The target was a Uma2 family endonuclease from Micromonospora.

Target sequence: MARAMNISGELRAALRAPAREAGLHVLEAVNVRLRPGRIPIPDLVITGPIDFDELNVEAGDVRLVCEIITPSNASTDKVLKMHYYASAGIEWYLLVEQANGTLHLYRRQGGHYIEQCVTRPGDLLVLTEPVKVTIRPEELLP

Starting minibinder sequence: MTKEEKLAKLEEDIATTKRIIRRKERDPGTSADNLEDARTFLGLIQQAYETVKNGGELPPGSLEDFQDQINKFAQ

A model of the two together, with the target as the first chain:
């Protein structure tokens, strides 16, 4: 719990200014409605304009979903979650390995997520969409 | 793994998932959402099988991910 929350917080901090410049929001642990009755709570999202007074963020407003995983909990519906997020039209999916900060970036193509790159400690993730930012995996760790 | 080994594993996963679905259909304690998830998952394995059969590649770690999900459904 604490390690994943720390990673989420560090990631939000890194994304805050770039998101603001792009007119986007970075939110942690919000309900995302993919369809009636399927409302996951991803670790972090980047959204466009939303109604902050609503309980749920609509999938159509979400540009990126991030999940922080370990080997022991990576299997908790990973295959299904990725399918449901892609089916809902969410363009970007980011997996973060809790142990070392390794980043797996996916982009939706043809209703599925296709891995774009894997960024290990010592390397740089360079995002241009949905926001412009450079992330070092090791900087997400305590 | 060879193409043949991947297809054999996926066939096994499909068969196992079908057995799990039949058990869930008979169990009045199974939620509609849980059953829908299992059926959706079966479709995803079947798509992976067709991809490999036609000479395509699966994302790295796909077979492990399928096994992990099957183990979860079996609980």
């Amino acid at each position: 719990m604490a390690r994943a929350m720390n990673i989420s917080g560090e990631l939000r901090a890194a994304l805050r200014a770039p998101a603001r410049e792009a007119g986007l929001h970075v939110l942690e642990a919000v309900n995302v409605r993919l369809r009636p009755g399927r409302i996951p709570i991803p670790d972090l999202v980047i959204t466009g304009p939303i109604d902050f007074d609503e309980l749920n963020v609509e999938a159509g407003d979400v540009r990126l979903v991030c999940e922080i995983i370990t080997p022991s909990n990576a299997s908790t519906d990973k295959v299904l979650k990725m399918h449901y997020y892609a089916s809902a039209g969410i363009e970007w999916y980011l997996l973060v390995e809790q142990a070392n900060g390794t980043l797996h970036l996916y982009r939706r193509q043809g209703g599925h997520y296709i891995e774009q790159c894997v960024t290990r400690p010592g390397d740089l993730l360079v995002l241009t969409e949905p926001v412009k930012v450079t992330i070092r995996p090791e900087e997400l760790l305590p | 793994m060879t193409k043949e080994e991947k297809l054999a594993k996926l066939e096994e996963d499909i068969a196992t998932t079908k057995r799990i679905i039949r058990r869930k259909e008979r169990d009045p304690g199974t939620s509609a959402d849980n059953l829908e998830d299992a059926r959706t998952f079966l479709g995803l394995i079947q798509q992976a099988y067709e991809t490999v059969k036609n000479g395509g590649e699966l994302p790295p770690g796909s077979l492990e991910d399928f096994q992990d999900q099957i183990n979860k459904f079996a609980q």

All structures and outcomes described here are computed predictions, and none has been checked by experiment.

## Design 1: T40H

The binder swap T40H made predicted binding far weaker than in the starting design, which remained the running best. T40, on helix 2, had rested against the target's L80 and Y84, whereas the histidine variant could not be placed reliably on the target. An imidazole ring was probably too bulky for the space that threonine occupied.

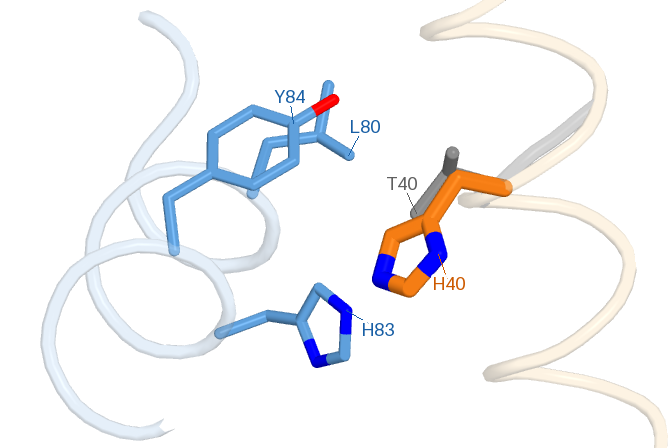
T40H is overlaid on the earlier design's pose, with the old side chain in gray, the new one in orange and target residues L80, H83 and Y84 in blue. In every panel, a dashed line is a polar contact in that particular model; only those that persist from model to model count as bonds in the text.

## Design 2: L44K

With L44K, predicted affinity decreased sharply, and the swap was dropped. L44 lay one turn beyond T40 on helix 2, against the target's H83. The lysine variant had no well-defined binding mode, plausibly because a flexible, charged side chain was a poor substitute for leucine's compact nonpolar surface.

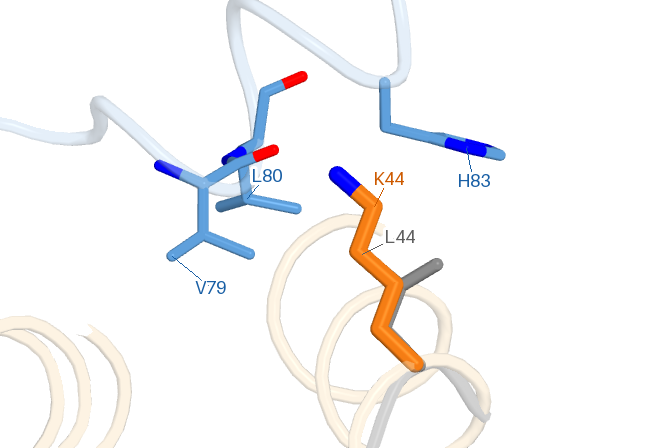
L44K is superimposed on the earlier pose beside target residues V79, L80 and H83.

## Design 3: D68A

D68A was expected to enhance affinity, and this design became the running best. On helix 3, both the old aspartate and the new alanine lay against the target's S75, so the contacts alone did not explain the gain. Alanine may have stabilized the helix, or avoided the cost of stripping water from a carboxylate that had no salt bridge to the target.

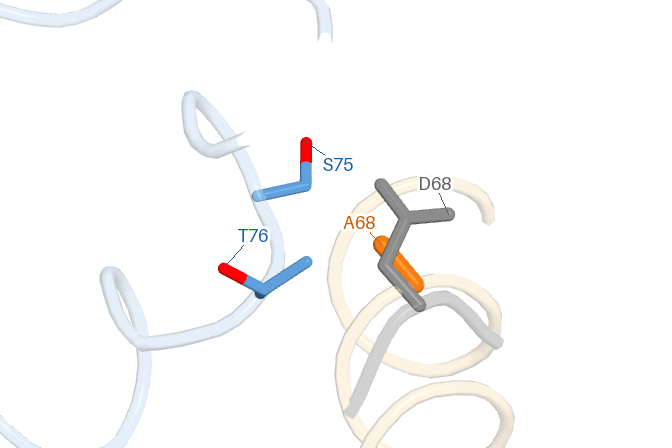
D68A is shown with target residues S75 and T76.

## Design 4: L44Y and F66D

The modelled interface deteriorated severely when L44Y was combined with F66D, and neither swap was kept. L44 had contacted the target's H83, while F66 on helix 3 had covered the target's V79. No dependable arrangement of the complex emerged afterward. Tyrosine may have crowded its site, and aspartate would have put a charge against a hydrophobic side chain, but their effects could not be separated.

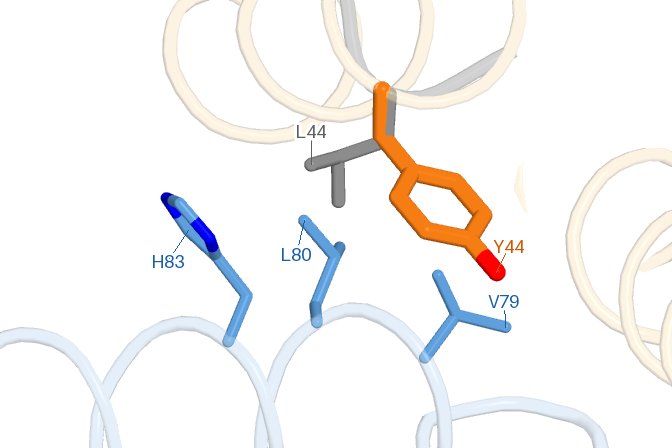
L44Y is laid onto the earlier pose near target residues V79, L80 and H83.

## Design 5: E36Q and T40S

Pairing E36Q with T40S, both on helix 2, left predicted binding much weaker, so the running best stood. E36 had formed a salt bridge with the target's R38, and T40 had fitted against target residues L80 and Y84. The variant's position on the target was uncertain. Although both swaps looked conservative, glutamine removed a charge and serine removed a methyl group available for packing, and either loss could have been responsible.

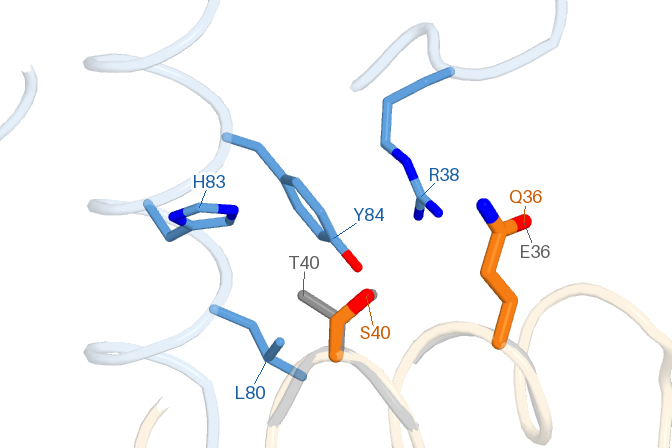
T40S and E36Q are overlaid on the earlier pose with target residues R38, L80, H83 and Y84.

## Design 6: D33L

Predicted affinity increased with D33L, which joined D68A in the running best. D33, on helix 2, had made no persistent contact with the target, and leucine only grazed G37 and R38 in a target loop. Elsewhere, the binder's Q69 lost a hydrogen bond to the backbone of the target's T76, and its F73 eased away from the target's L80. These changes offered no clear explanation, though a little nonpolar surface at the rim, or less charge repulsion near the binder's E36 and D37, may have helped.

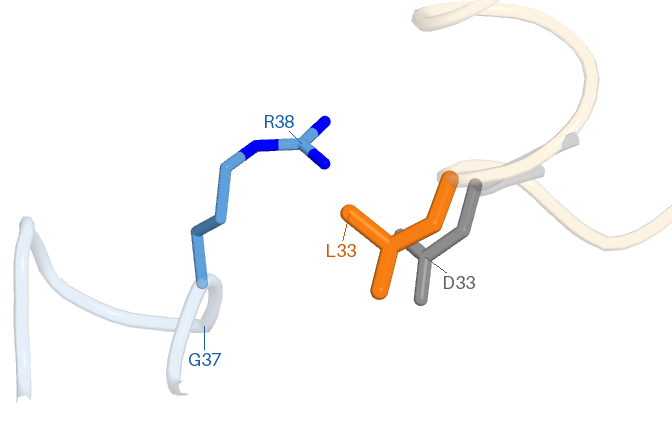
D33L is shown beside target residues G37 and R38.

## Design 7: L44Q

L44Q was expected to reduce affinity greatly and was not carried forward. Leucine had leaned on the target's H83, but with glutamine the binder had no trustworthy placement. Since a neutral polar residue also fared badly, lysine's charge was unlikely to be the whole problem in design 2. The simpler inference was that this position needed leucine's hydrophobicity or branched shape.

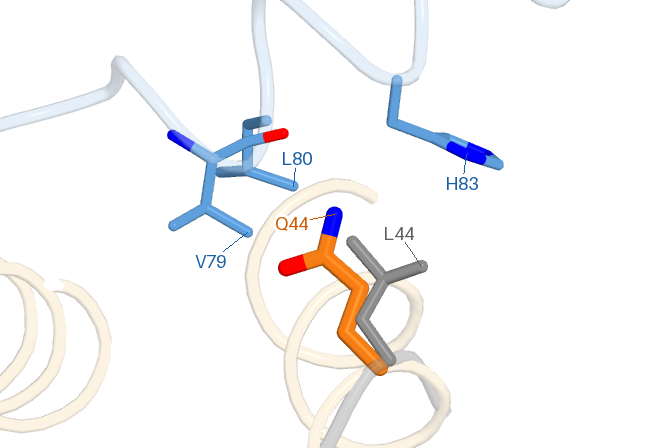
L44Q is superimposed on the earlier pose with target residues V79, L80 and H83.

## Design 8: D37Q

Predicted binding was far weaker after D37Q, and the running best kept its aspartate. From helix 2, D37 had formed a salt bridge with the target's R38, made a hydrogen bond to its Y84 and nestled against its L80 and Y84. It thus linked the target's loop and helix. The variant yielded no reliable complex, probably because glutamine lacked the charge to pair with arginine and was too long to preserve the same geometry.

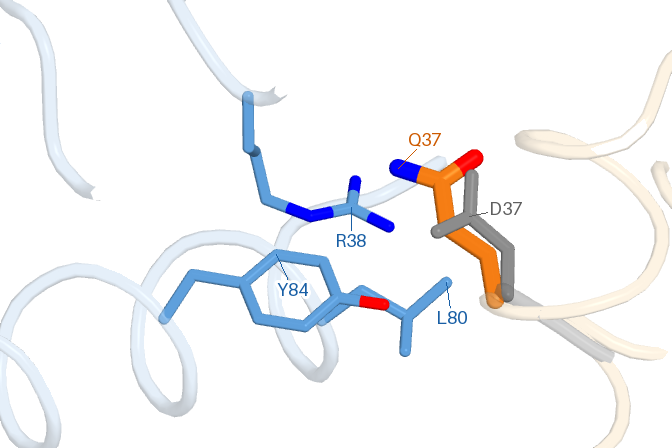
D37Q is laid onto the earlier pose among target residues R38, L80 and Y84.

## Design 9: D37Y and K72S

Together, D37Y and K72S caused a large decrease in predicted affinity, and both were discarded. D37 had engaged target residues R38, L80 and Y84, while K72 on helix 3 had lain along the target's T76 and D77, forming a salt bridge with the latter. The variant's pose was too uncertain for new contacts to be assigned. Design 8 suggested that losing D37 could have been enough, leaving the cost of K72S unknown.

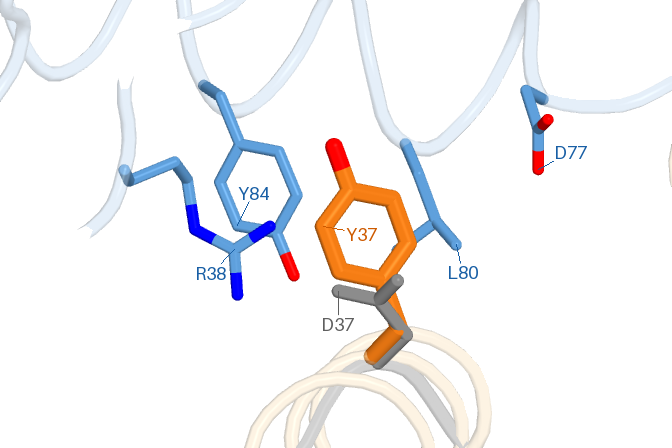
D37Y is overlaid on the earlier pose with target residues R38, D77, L80 and Y84.

## Design 10: T30V and F73L

The modelled interface improved with T30V and F73L, and both entered the running best alongside D33L and D68A. Position 30, in a binder loop, had no lasting target contact as either threonine or valine. At position 73 on helix 3, leucine merely brushed the target's L80, as phenylalanine had. The visible change was at the binder's Q69, which gained hydrogen bonds to the backbone of target residues T76 and L80. Helix 3 may have settled more favorably, but neither swap could be credited alone.

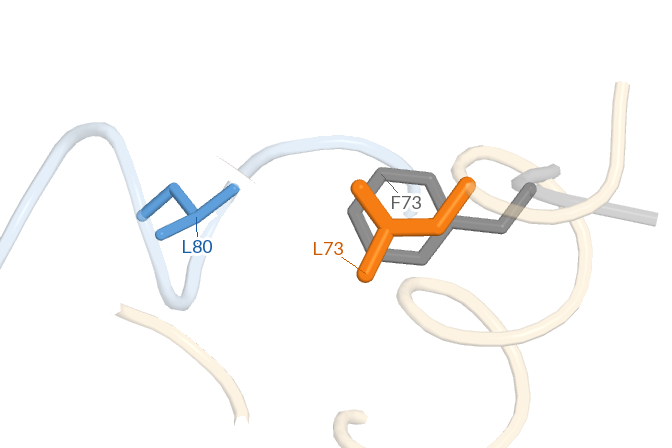
F73L is shown next to target residue L80.

## Design 11: E36Y and F66W

Combining E36Y with F66W was expected to reduce affinity substantially, and the pair was set aside. E36 had formed salt bridges with the target's R35 and R38, and F66 had sat against its V79. No convincing bound arrangement was found for the variant. Tyrosine gave up the charge that complemented the arginines, and tryptophan may have been too large for its site, so either or both could have mattered.

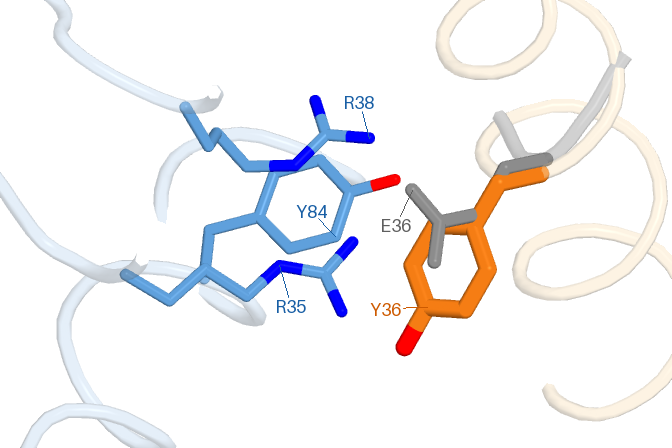
E36Y is superimposed on the earlier pose near target residues R35, R38 and Y84.

## Design 12: A68M

Predicted affinity was essentially unchanged by A68M, so alanine stayed. The contact made by this helix 3 position shifted from the target's S75 to its T76. The longer nonpolar side chain apparently had room, but its extra reach brought no net benefit.

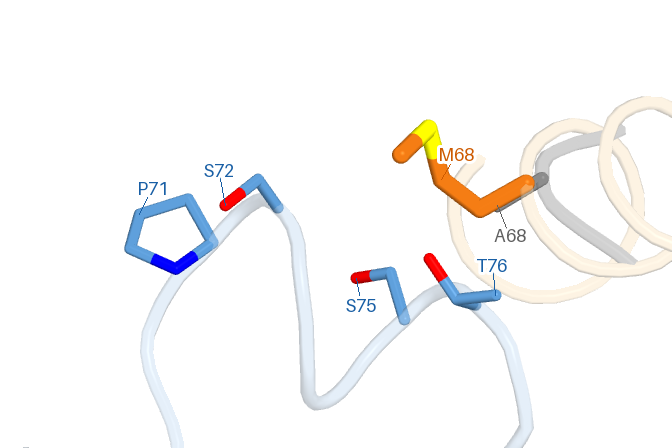
A68M is shown with target residues P71, S72, S75 and T76.

## Design 13: E36D

E36D gave weaker predicted binding and was not retained. Aspartate still formed salt bridges with the target's R35 and R38, just as glutamate had, so no lost partner accounted for the decline. Being shorter by a methylene group, it may have reached the arginines with poorer geometry, and it is also generally less favorable in a helix.

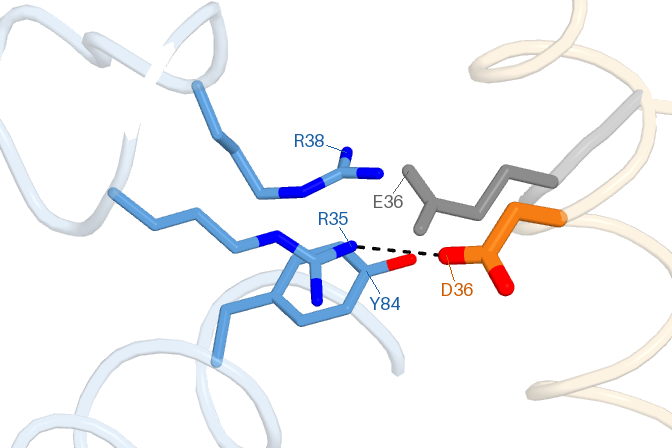
E36D is shown with target residues R35, R38 and Y84.

## Design 14: P60A

The modelled interface held steady with P60A, and the running best remained as it was. Neither proline nor alanine at this binder loop position made sustained contact with the target. The result suggested that proline's backbone rigidity was not essential for positioning the binding helices.

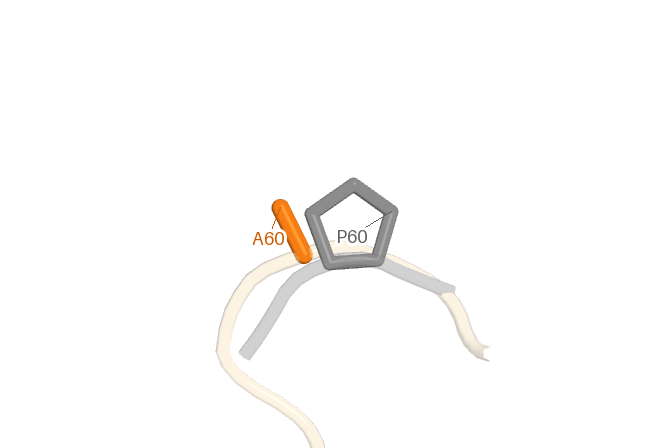
P60A is shown with no target residue near enough to be drawn.

## Design 15: D65N and Q69M

Predicted affinity decreased steeply with D65N and Q69M, both on helix 3, and neither was adopted. D65 had formed a salt bridge with the target's K78, whereas asparagine only skimmed target residues S75, K78 and V79. Q69 had made hydrogen bonds to the target's D77 and to the backbone of its T76 and L80, while also resting on L80. Methionine lay against the target's S75 and L80 but replaced none of those bonds.

The binder's K72 also lost its salt bridge with the target's D77. It gained a hydrogen bond to the target's T76, and the binder's L44 picked up contact with the target's V79, but these evidently did not compensate. Disruption of the polar network was the likely cause, although each swap's share was unresolved.

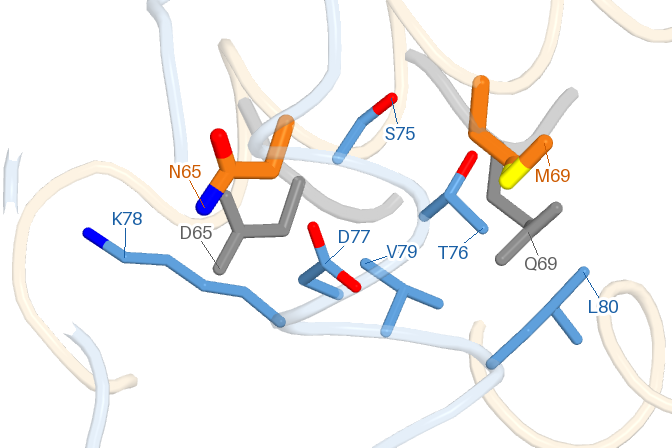
Q69M and D65N are shown along target residues S75, T76, D77, K78, V79 and L80.

## Design 16: A68N

With A68N, predicted binding was about as strong as before, and alanine was retained. Unlike alanine, which had touched the target's S75, asparagine had no consistent target partner. The binder's Q69 traded a backbone hydrogen bond with the target's T76 for one with its V79, and the binder's K72 lost its salt bridge to the target's D77. That bridge therefore seemed dispensable here, and position 68 appeared tolerant of varied neutral side chains.

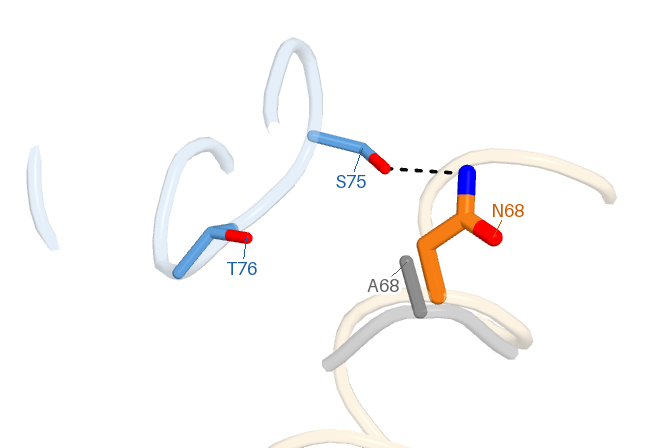
A68N is shown beside target residues S75 and T76.

## The final design and the target's preferences

The best overall was design 10, which carried T30V, D33L, D68A and F73L. Its predicted binding was far stronger than that of the starting design, and its interface was modelled with confidence.

Final sequence: MTKEEKLAKLEEDIATTKRIIRRKERDPGVSALNLEDARTFLGLIQQAYETVKNGGELPPGSLEDFQAQINKLAQ

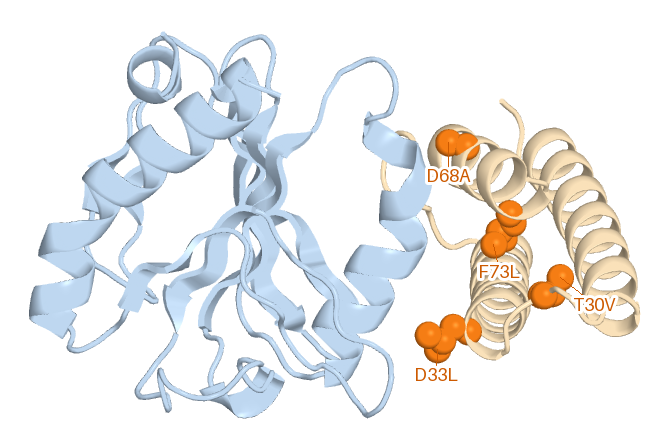
The whole final complex is shown with the target in pale blue, the binder in pale orange and the side chains that differ from the start as orange spheres.

The predictions favored a binder that paired acidic side chains with the target's R35 and R38 while covering the target helix around V79, L80, H83 and Y84. Single swaps gave the clearest evidence on binder helix 2. Position 37 favored aspartate, which joined the target's R38 and Y84, and position 36 favored glutamate over the shorter acid. Position 40 suited compact threonine, and position 44 suited hydrophobic leucine. Every design that removed the charge at 36 or 37, or replaced T40 or L44, had far weaker predicted binding.

On binder helix 3, the favored arrangement set F66 against the target's V79, D65 opposite its K78, and Q69 within hydrogen-bonding reach of its D77 and nearby backbone. The binder's K72 also met D77, though that pairing looked less important. These binder positions were changed only in combination, so their individual requirements remained less certain.

The gains in predicted affinity came from the margins: alanine in place of aspartate at 68, where methionine and asparagine did about as well, leucine at 33, and V30 together with L73. The predictions therefore favored varying the rim while preserving the central acids and the Q69 amide, and avoiding bulkier or more polar replacements at binder positions 40, 44 and, more tentatively, 66.